Engineer: The target is the CRISPR-associated endoribonuclease Cas2 from Thermoactinomycetaceae: MFVIGVYDVHTDRVTQIKKIFQKYLFRVQRSTFEGNLSKHQLEKLQHDLQQILHPKYDQVRLYITADENDLHTEVLGYKNEQDFDPFIF

The starting minibinder has 93 residues: MRKIIEKLLDKLEKLLVEMVKEAKNGKTEEIQKAYDEVLDKLSPYISNKLLSQGMVIFVYFRHKAQNPNSDVEKVIKLAKKAMDKYKKIVLSQ

In silico complex, binder last:
Amino acid sequence: MFVIGVYDVHTDRVTQIKKIFQKYLFRVQRSTFEGNLSKHQLEKLQHDLQQILHPKYDQVRLYITADENDLHTEVLGYKNEQDFDPFIF
Amino acid sequence: MRKIIEKLLDKLEKLLVEMVKEAKNGKTEEIQKAYDEVLDKLSPYISNKLLSQGMVIFVYFRHKAQNPNSDVEKVIKLAKKAMDKYKKIVLSQ
Repeated sequence: MFVIGVYDVHTDRVTQIKKIFQKYLFRVQRSTFEGNLSKHQLEKLQHDLQQILHPKYDQVRLYITADENDLHTEVLGYKNEQDFDPFIF
Repeated sequence: MRKIIEKLLDKLEKLLVEMVKEAKNGKTEEIQKAYDEVLDKLSPYISNKLLSQGMVIFVYFRHKAQNPNSDVEKVIKLAKKAMDKYKKIVLSQ
């Protein structure tokens, strides 16, 4: 599965969140990471992030694709959802 | 102010399309840097969340375009649609 991860977290936790992402993914630019993960690795990434994220003040978005047309979005932390999704066609 | 934002957004689209055309040739790193520099110029006008979404668009379409089975013209059409939605959100701020 190809995964893109983006974080928006408090400075107190940024270093820890970056270290977790770096165990599984490669940093692109800004707060964005990418890479290919197995289902097991994705579950471990989500679990590790959940241990650190503050549920009210932090957010991580994971964009997960198994094939060309299969895009799934997971949001961890707060869910102040905006309607914008550039990938819904 | 709006004209400046529109010019920067149009440049993002041009770089995105250029990246899609070059993705299989391995010339995406320089284009990615140029794209991020345009995002930096947008930073006084839009939120950090929208800046990050601009980079996510680039990364996603780079991945699609790098697939050896991808149809370049199809990927370009999808990338332009995604950028069109992004531009509308940015300009509605």

Where do they meet?

Analyst: Binder helix 3 lies across target strands bearing Phe2, Ile4, Val28, Glu34 and Tyr63. Helix 2 meets target Gln29 and Arg30, while helices 3 and 4 share the target's hydrophobic tail, from Phe84 to Phe89. Every structure and outcome here is predicted, and none is measured.

Engineer: Does the binder change Lys81Leu impair predicted binding?

Analyst: No, predicted binding is left intact. Both side chains pack against target Phe89 from helix 4, so lysine's carbon chain may already supply what leucine offers. The starting design remains the running best.

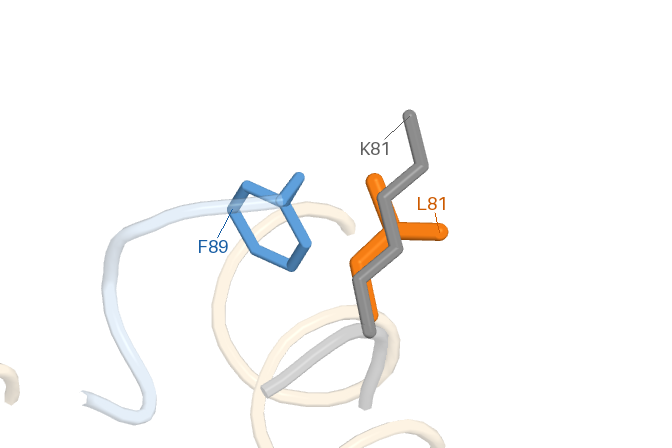
Lys81Leu beside target Phe89, with the old side chain gray, the new one orange and target residues blue. In every panel, a dashed line is a polar contact in that particular model; some don't hold up in repeat predictions, and the text doesn't count them.

Engineer: Gln53Glu: keep or toss?

Analyst: Keep; predicted binding improves, making this the running best. In helix 3, glutamine rests against target Phe84, whereas glutamate forms a salt bridge with target Arg61 and a hydrogen bond to Tyr63. These polar contacts seem to outweigh the nearby negative charge of target Asp85.

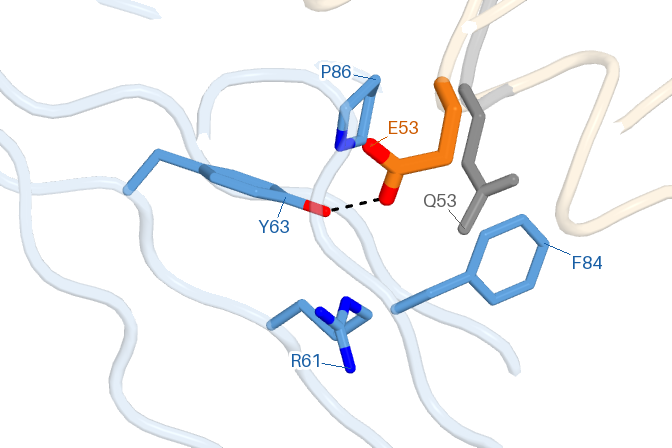
Gln53Glu with target Arg61, Tyr63, Phe84 and Pro86.

Engineer: Would Leu39Gln, Leu50Tyr and Lys85Tyr together be expected to raise or lower binding?

Analyst: Neither, most likely, so they are dropped. In helix 4, Tyr85 packs against target Phe84, Asp85 and Pro86, where lysine only grazes the tail. Position 39 in helix 2 shifts its light touch from target Arg30 to Gln29, and Tyr50 in helix 3 just reaches Phe84. Binder Asp36 loses its salt bridge with Arg30, possibly cancelling the added packing.

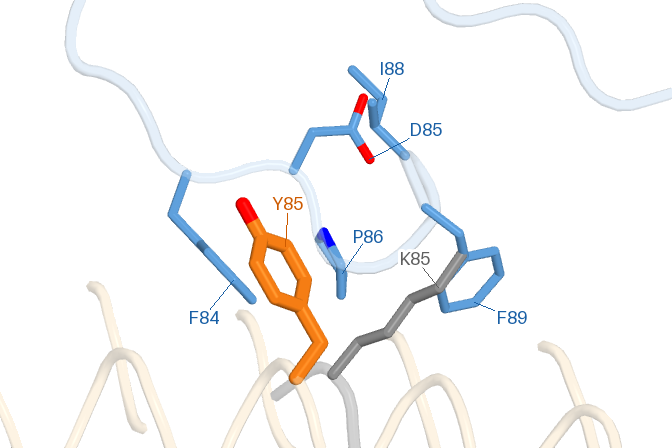
Lys85Tyr with target Phe84, Asp85, Pro86, Ile88 and Phe89.

Engineer: Explain briefly how Lys49Gln affects modelled binding.

Analyst: It leaves predicted binding as is, and isn't kept. The helix 3 lysine pairs with target Asp83 but sits near positively charged Arg61. Glutamine gives up both attraction and repulsion and hydrogen-bonds to target Asn80, apparently an even trade.

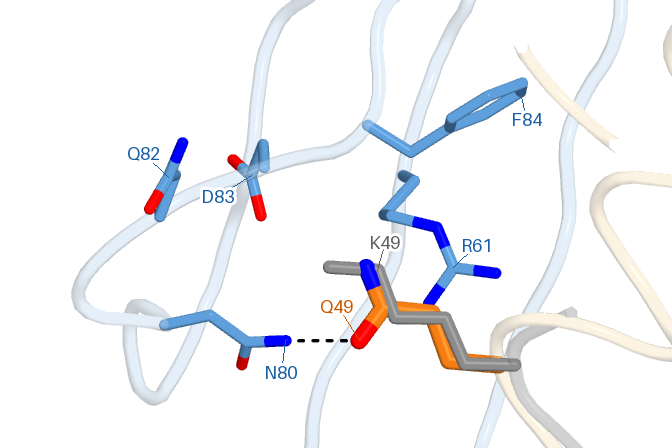
Lys49Gln with target Arg61, Asn80, Gln82, Asp83 and Phe84.

Engineer: Are Gln66Glu and Asn67Gln predicted to impair binding?

Analyst: No, it is expected to stay about the same, and neither is kept. Position 66 in helix 3 makes no lasting target contact either way. In the following loop, Gln67 loses the hydrogen bond from asparagine to target Glu68, suggesting that this peripheral bond matters little.

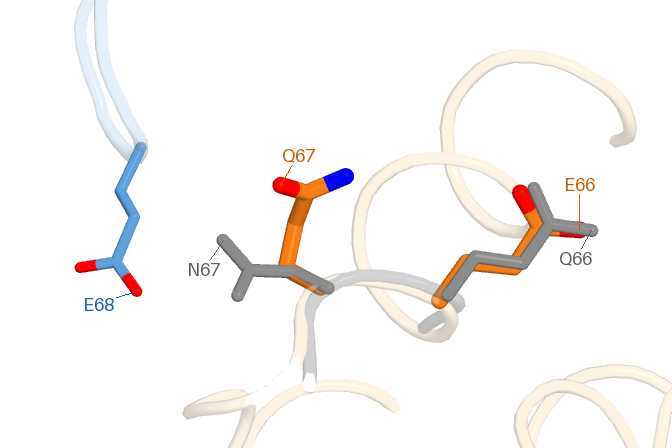
Gln66Glu and Asn67Gln near target Glu68.

Engineer: Keep or toss Phe61Tyr?

Analyst: Either, as predicted binding is unaffected; phenylalanine stays. From helix 3 it packs against target Phe87. Tyrosine instead meets Ile88 and hydrogen-bonds to the backbone of Phe89, seemingly exchanging one hold on the tail for a comparable one.

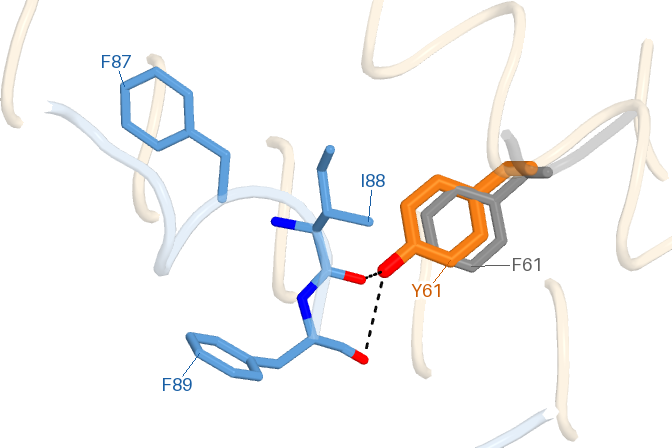
Phe61Tyr with target Phe87, Ile88 and Phe89.

Engineer: Relative to the running best, would Leu50Phe, Met55Leu and Val59Leu be expected to raise or lower binding?

Analyst: Raise it, most likely, and this design becomes the running best. All lie in helix 3. Phe50 reaches target Phe84, where leucine has no lasting contact. Leu55 keeps methionine's contacts with target Val28, Gln29 and Thr32 and adds Arg30. Leu59 holds target Ile4 and Val28 but lets go of Phe2 and Glu34. Binder Ser52 also gains a hydrogen bond to the backbone of Arg30. A better hydrophobic fit is plausible, though no single change can take the credit.

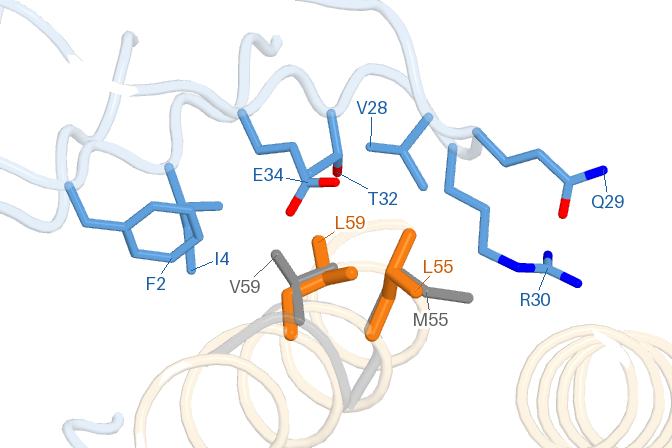
Met55Leu and Val59Leu with target Phe2, Ile4, Val28, Gln29, Arg30, Thr32 and Glu34.

Engineer: What do Asp36Val, Arg62Asp and Ala82Gly do to computed binding?

Analyst: They erode predicted binding severely and are discarded. No reliable bound arrangement emerges, so only the old contacts offer clues. Valine cannot replace the salt bridge from Asp36 in helix 2 to target Arg30. Aspartate puts a negative charge where Arg62 in helix 3 pairs with target Glu34. Glycine removes the methyl group against target Phe89 and may loosen helix 4. Any of these could contribute.

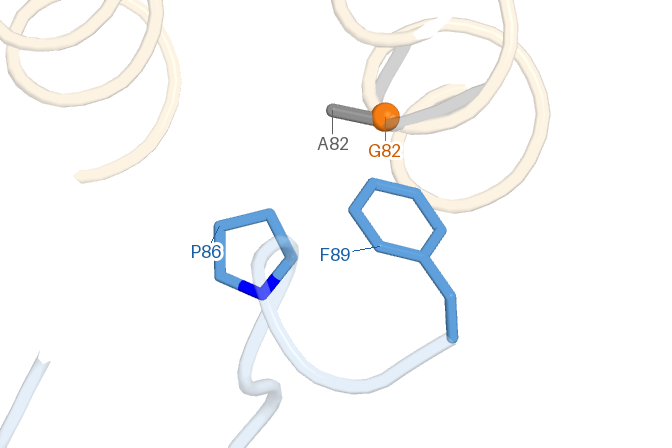
Ala82Gly, laid onto the earlier design's pose, with target Pro86 and Phe89.

Engineer: Is Ser52Asp expected to impair binding?

Analyst: Yes, predicted binding is impaired, so serine stays in helix 3. Aspartate touches target Val6 and forms a salt bridge with Arg30, but serine's hydrogen bond to the Arg30 backbone disappears. So do binder Asp36's backbone bond and Leu39's packing with that arginine, and Leu55's contact with target Gln29. The new charge pair may cost more than it brings in these surroundings.

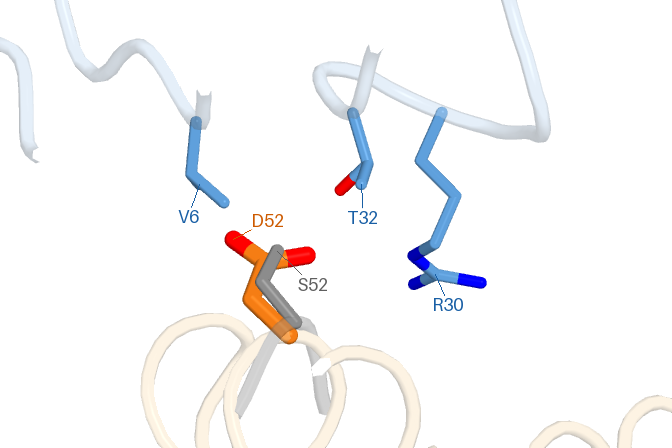
Ser52Asp with target Val6, Arg30 and Thr32.

Engineer: His63Val: keep or toss?

Analyst: Toss; predicted binding worsens sharply, and the binder has no dependable placement. Histidine packs against target Phe2 from late in helix 3. Valine is shorter, lacks a ring and suits helices less well, so it probably cannot maintain that contact.

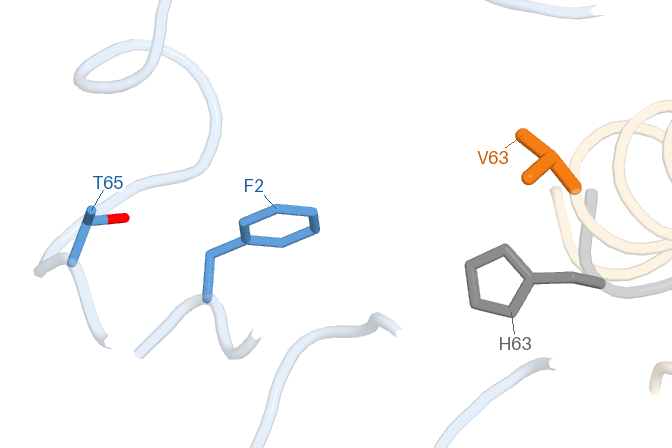
His63Val with target Phe2 and Thr65.

Engineer: On the present running best, is Lys49Gln predicted to raise or lower binding?

Analyst: Neither; it is expected to leave binding unchanged, so lysine stays. Glutamine again trades attraction to target Asp83 and repulsion from Arg61 for a hydrogen bond to Asn80. Binder Lys85 also loses its bond to the backbone of target Asp85, with no evident net cost.

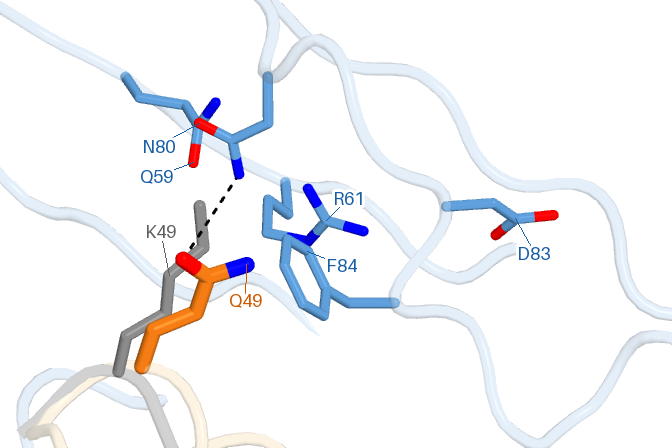
Lys49Gln with target Gln59, Arg61, Asn80, Asp83 and Phe84.

Engineer: How do Val56Leu, Ile57Tyr and Ile89Phe affect modelled binding?

Analyst: They greatly weaken predicted binding and are dropped. In helix 3, Val56 nestles among target Ile4, Tyr63 and Phe87, and Ile57 meets Pro86. In helix 4, Ile89 meets target Phe84. Every replacement is larger, so crowding is a reasonable guess, but no trustworthy complex emerges to show where.

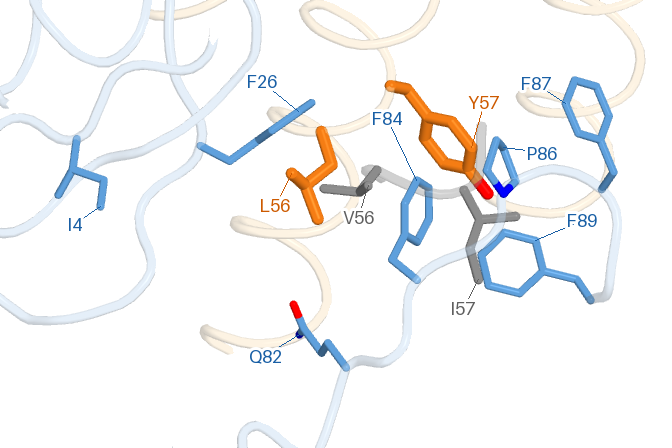
Val56Leu and Ile57Tyr with target Ile4, Phe26, Gln82, Phe84, Pro86, Phe87 and Phe89.

Engineer: Do Asp36Gln and Ile76Lys impair computed binding?

Analyst: No, they improve predicted binding and give a new running best. Position 36 leaves target Arg30, giving up its salt bridge, to pack against Gln29 and form a backbone hydrogen bond there. Position 76 in helix 4 has no lasting target contact with either residue.

Elsewhere, binder Asp40 gains a hydrogen bond to Gln29, and binder Tyr60 and His63 engage target Thr65. Binder Ser52 loses its bond to Arg30, Leu39 its packing there, and Glu53 its salt bridge with target Arg61. The binder seems to settle differently, though the two changes' contributions cannot be separated.

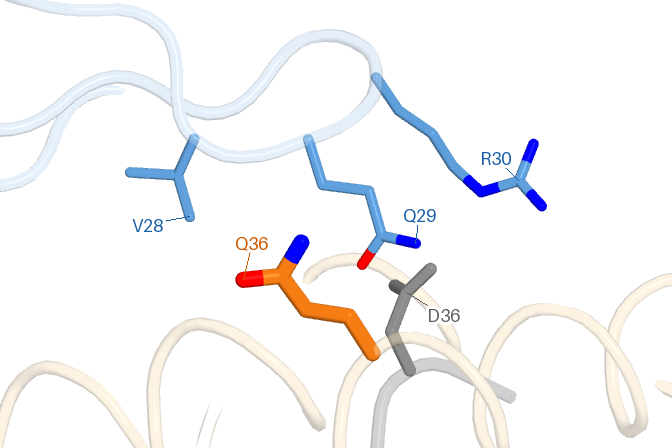
Asp36Gln with target Val28, Gln29 and Arg30.

Engineer: Keep or toss Lys49Arg?

Analyst: Either; predicted binding holds level, and lysine is retained. Lysine now only brushes target Asn80, while arginine hydrogen-bonds to it and pairs with Asp83. Binder Glu53 also regains target Arg61. However, Arg49 sits near that same positive charge, and binder His63 loses its bond to target Thr65, so the effects may cancel.

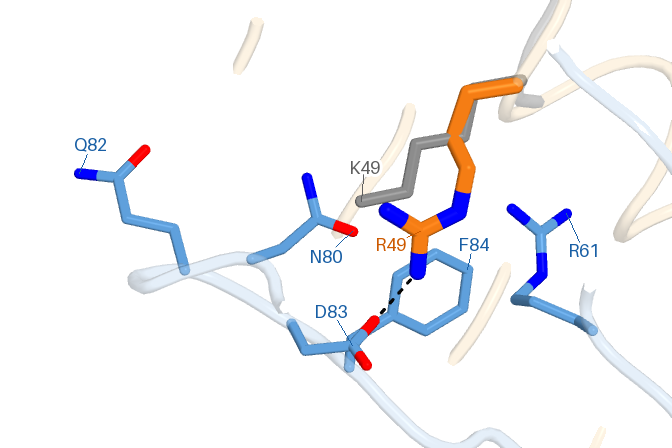
Lys49Arg with target Arg61, Asn80, Gln82, Asp83 and Phe84.

Engineer: Would Ser52Asp with Lys74Glu be expected to raise or lower binding?

Analyst: Neither, most likely, and they aren't carried forward. Position 74 in helix 4 stays clear of the target. Aspartate keeps the contact serine now has with target Val6 and pairs with Arg30, while binder Asp40 loses its own salt bridge there. The arginine simply appears to switch partners.

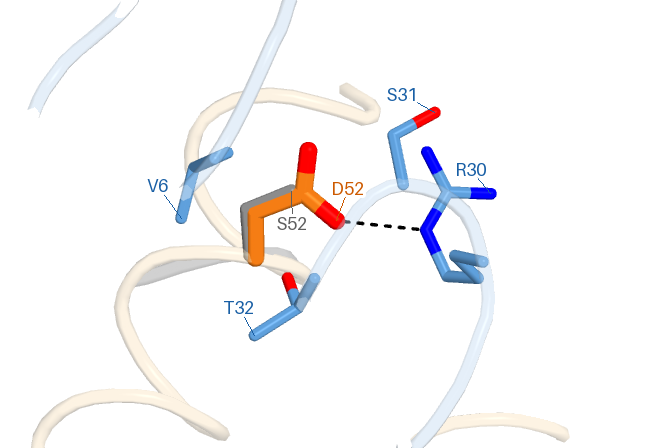
Ser52Asp with target Val6, Arg30, Ser31 and Thr32.

Engineer: Explain how Leu55His is expected to affect binding.

Analyst: It erodes predicted binding badly, leaving no credible docked position, so leucine stays. Leucine packs against target Val28, Gln29 and Thr32, as methionine does in the earlier designs. A rigid, polar ring probably suits this spot less well than a flexible hydrophobic chain.

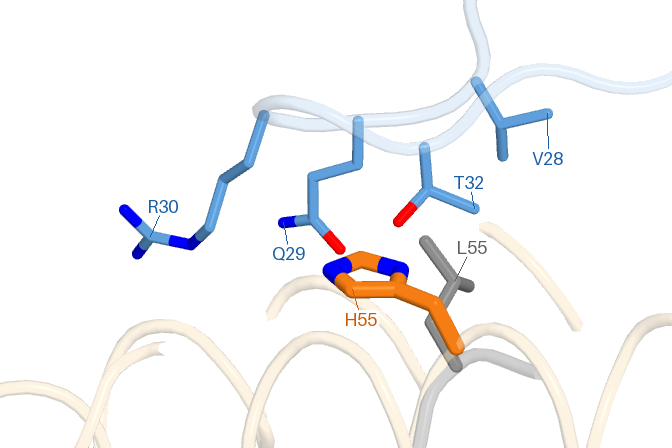
Leu55His, laid onto the earlier design's pose, with target Val28, Gln29, Arg30 and Thr32.

Engineer: Do Ser52Asp and Asp71Ser impair modelled binding?

Analyst: No, predicted binding is left intact, and the running best stands. Position 71 sits in a binder loop without lasting target contact before or after. Asp52 again touches target Val6 and takes Arg30 from binder Asp40, apparently for no net gain.

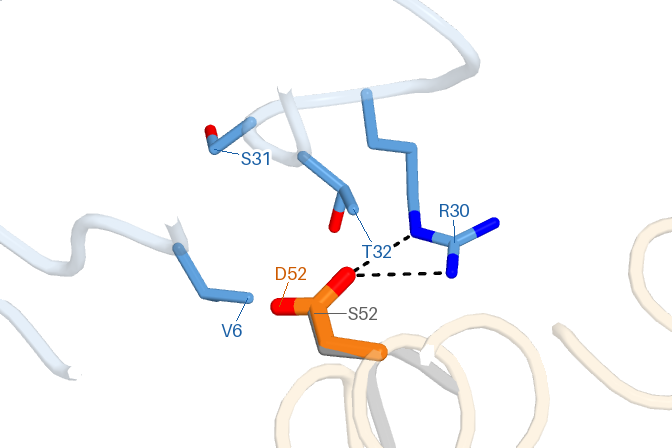
Ser52Asp beside target Val6, Arg30, Ser31 and Thr32.

Engineer: Lys49Pro, Leu55Phe and Tyr60Trp: keep or toss?

Analyst: Toss; predicted binding falls steeply. Pro49 loses the light touch on target Asn80 and could distort helix 3. Phe55 retains leucine's partners. Further along that helix, Trp60 keeps target Leu71 but trades Thr65 and Phe87 for Phe2 and Phe89. Binder Asp40 and His63 lose their hydrogen bonds to target Gln29 and Thr65, and Gln36 swaps its backbone bond to Gln29 for another hydrogen bond. The larger rings may shift the binder, but the contacts don't single out a culprit.

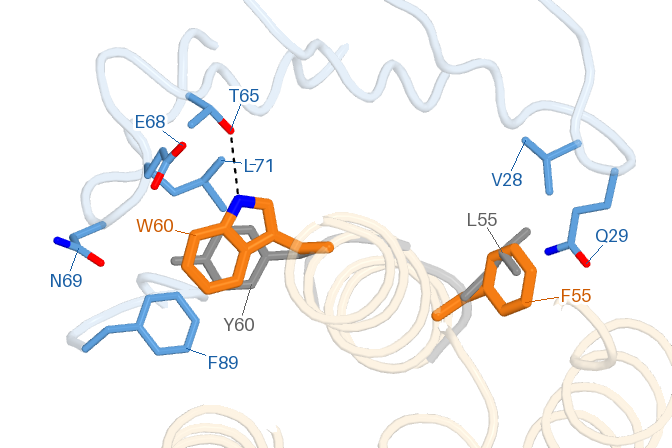
Leu55Phe and Tyr60Trp with target Val28, Gln29, Thr65, Glu68, Asn69, Leu71 and Phe89.

Engineer: Is Ser52Asp alone predicted to raise or lower binding relative to this running best?

Analyst: Neither, by prediction, so serine stays. Aspartate keeps target Val6 and replaces binder Asp40 as the partner of Arg30, which binder Asn48 now contacts too. Its earlier penalty may be absent because the backbone bonds to Arg30 that it disrupts in that design are already gone here.

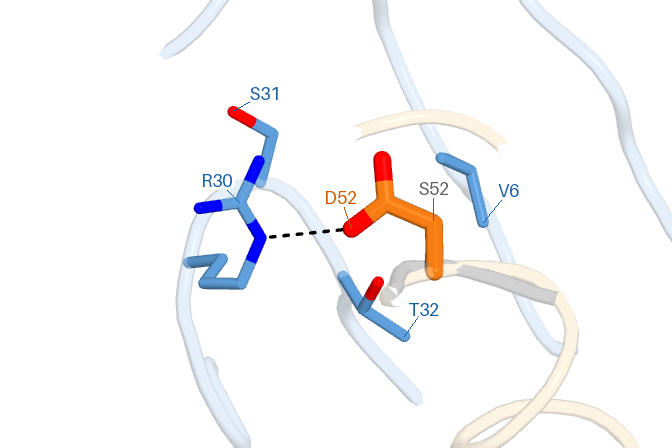
Ser52Asp among target Val6, Arg30, Ser31 and Thr32.

Engineer: Which design is best overall?

Analyst: The one carrying Asp36Gln, Leu50Phe, Gln53Glu, Met55Leu, Val59Leu and Ile76Lys. It is predicted to bind far better than the start, with a confidently modelled interface.

Its sequence is: MRKIIEKLLDKLEKLLVEMVKEAKNGKTEEIQKAYQEVLDKLSPYISNKFLSEGLVIFLYFRHKAQNPNSDVEKVKKLAKKAMDKYKKIVLSQ

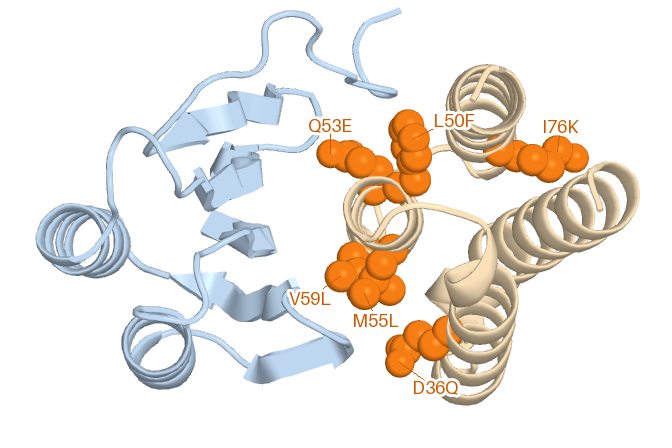
The final complex, with the target pale blue, the binder pale orange and side chains that differ from the start as orange spheres.

Engineer: What does this target want from a binder?

Analyst: The predictions favor a closely fitted hydrophobic face on helix 3: leucine at 55 against target Val28, Gln29 and Thr32, and Val56 and Leu59 over target Ile4. Binder Ile57, Tyr60 and Phe61 gather around target Phe87, while helix 4 covers the tail, with Ala82 against Pro86 and Phe89, and Tyr86 and Ile89 against Phe84. Single changes give the clearest support for leucine over histidine at 55, histidine over valine at 63 beside target Phe2, and glutamate over glutamine at 53, although its salt bridge doesn't persist.

Around that core, the favored design has polar partners: Gln36 and Asp40 at target Gln29 and Arg30, and Arg62 opposite target Glu34. Positions 49, 61 and 81 tolerate the single changes tried without predicted gain, and aspartate at 52 is neutral at best.

The predictions argue against enlarging 56, 57 and 89 together, combining proline at 49 with bigger rings at 55 and 60, or combining valine at 36, aspartate at 62 and glycine at 82. They also give little reason to add a salt bridge that merely displaces an existing one.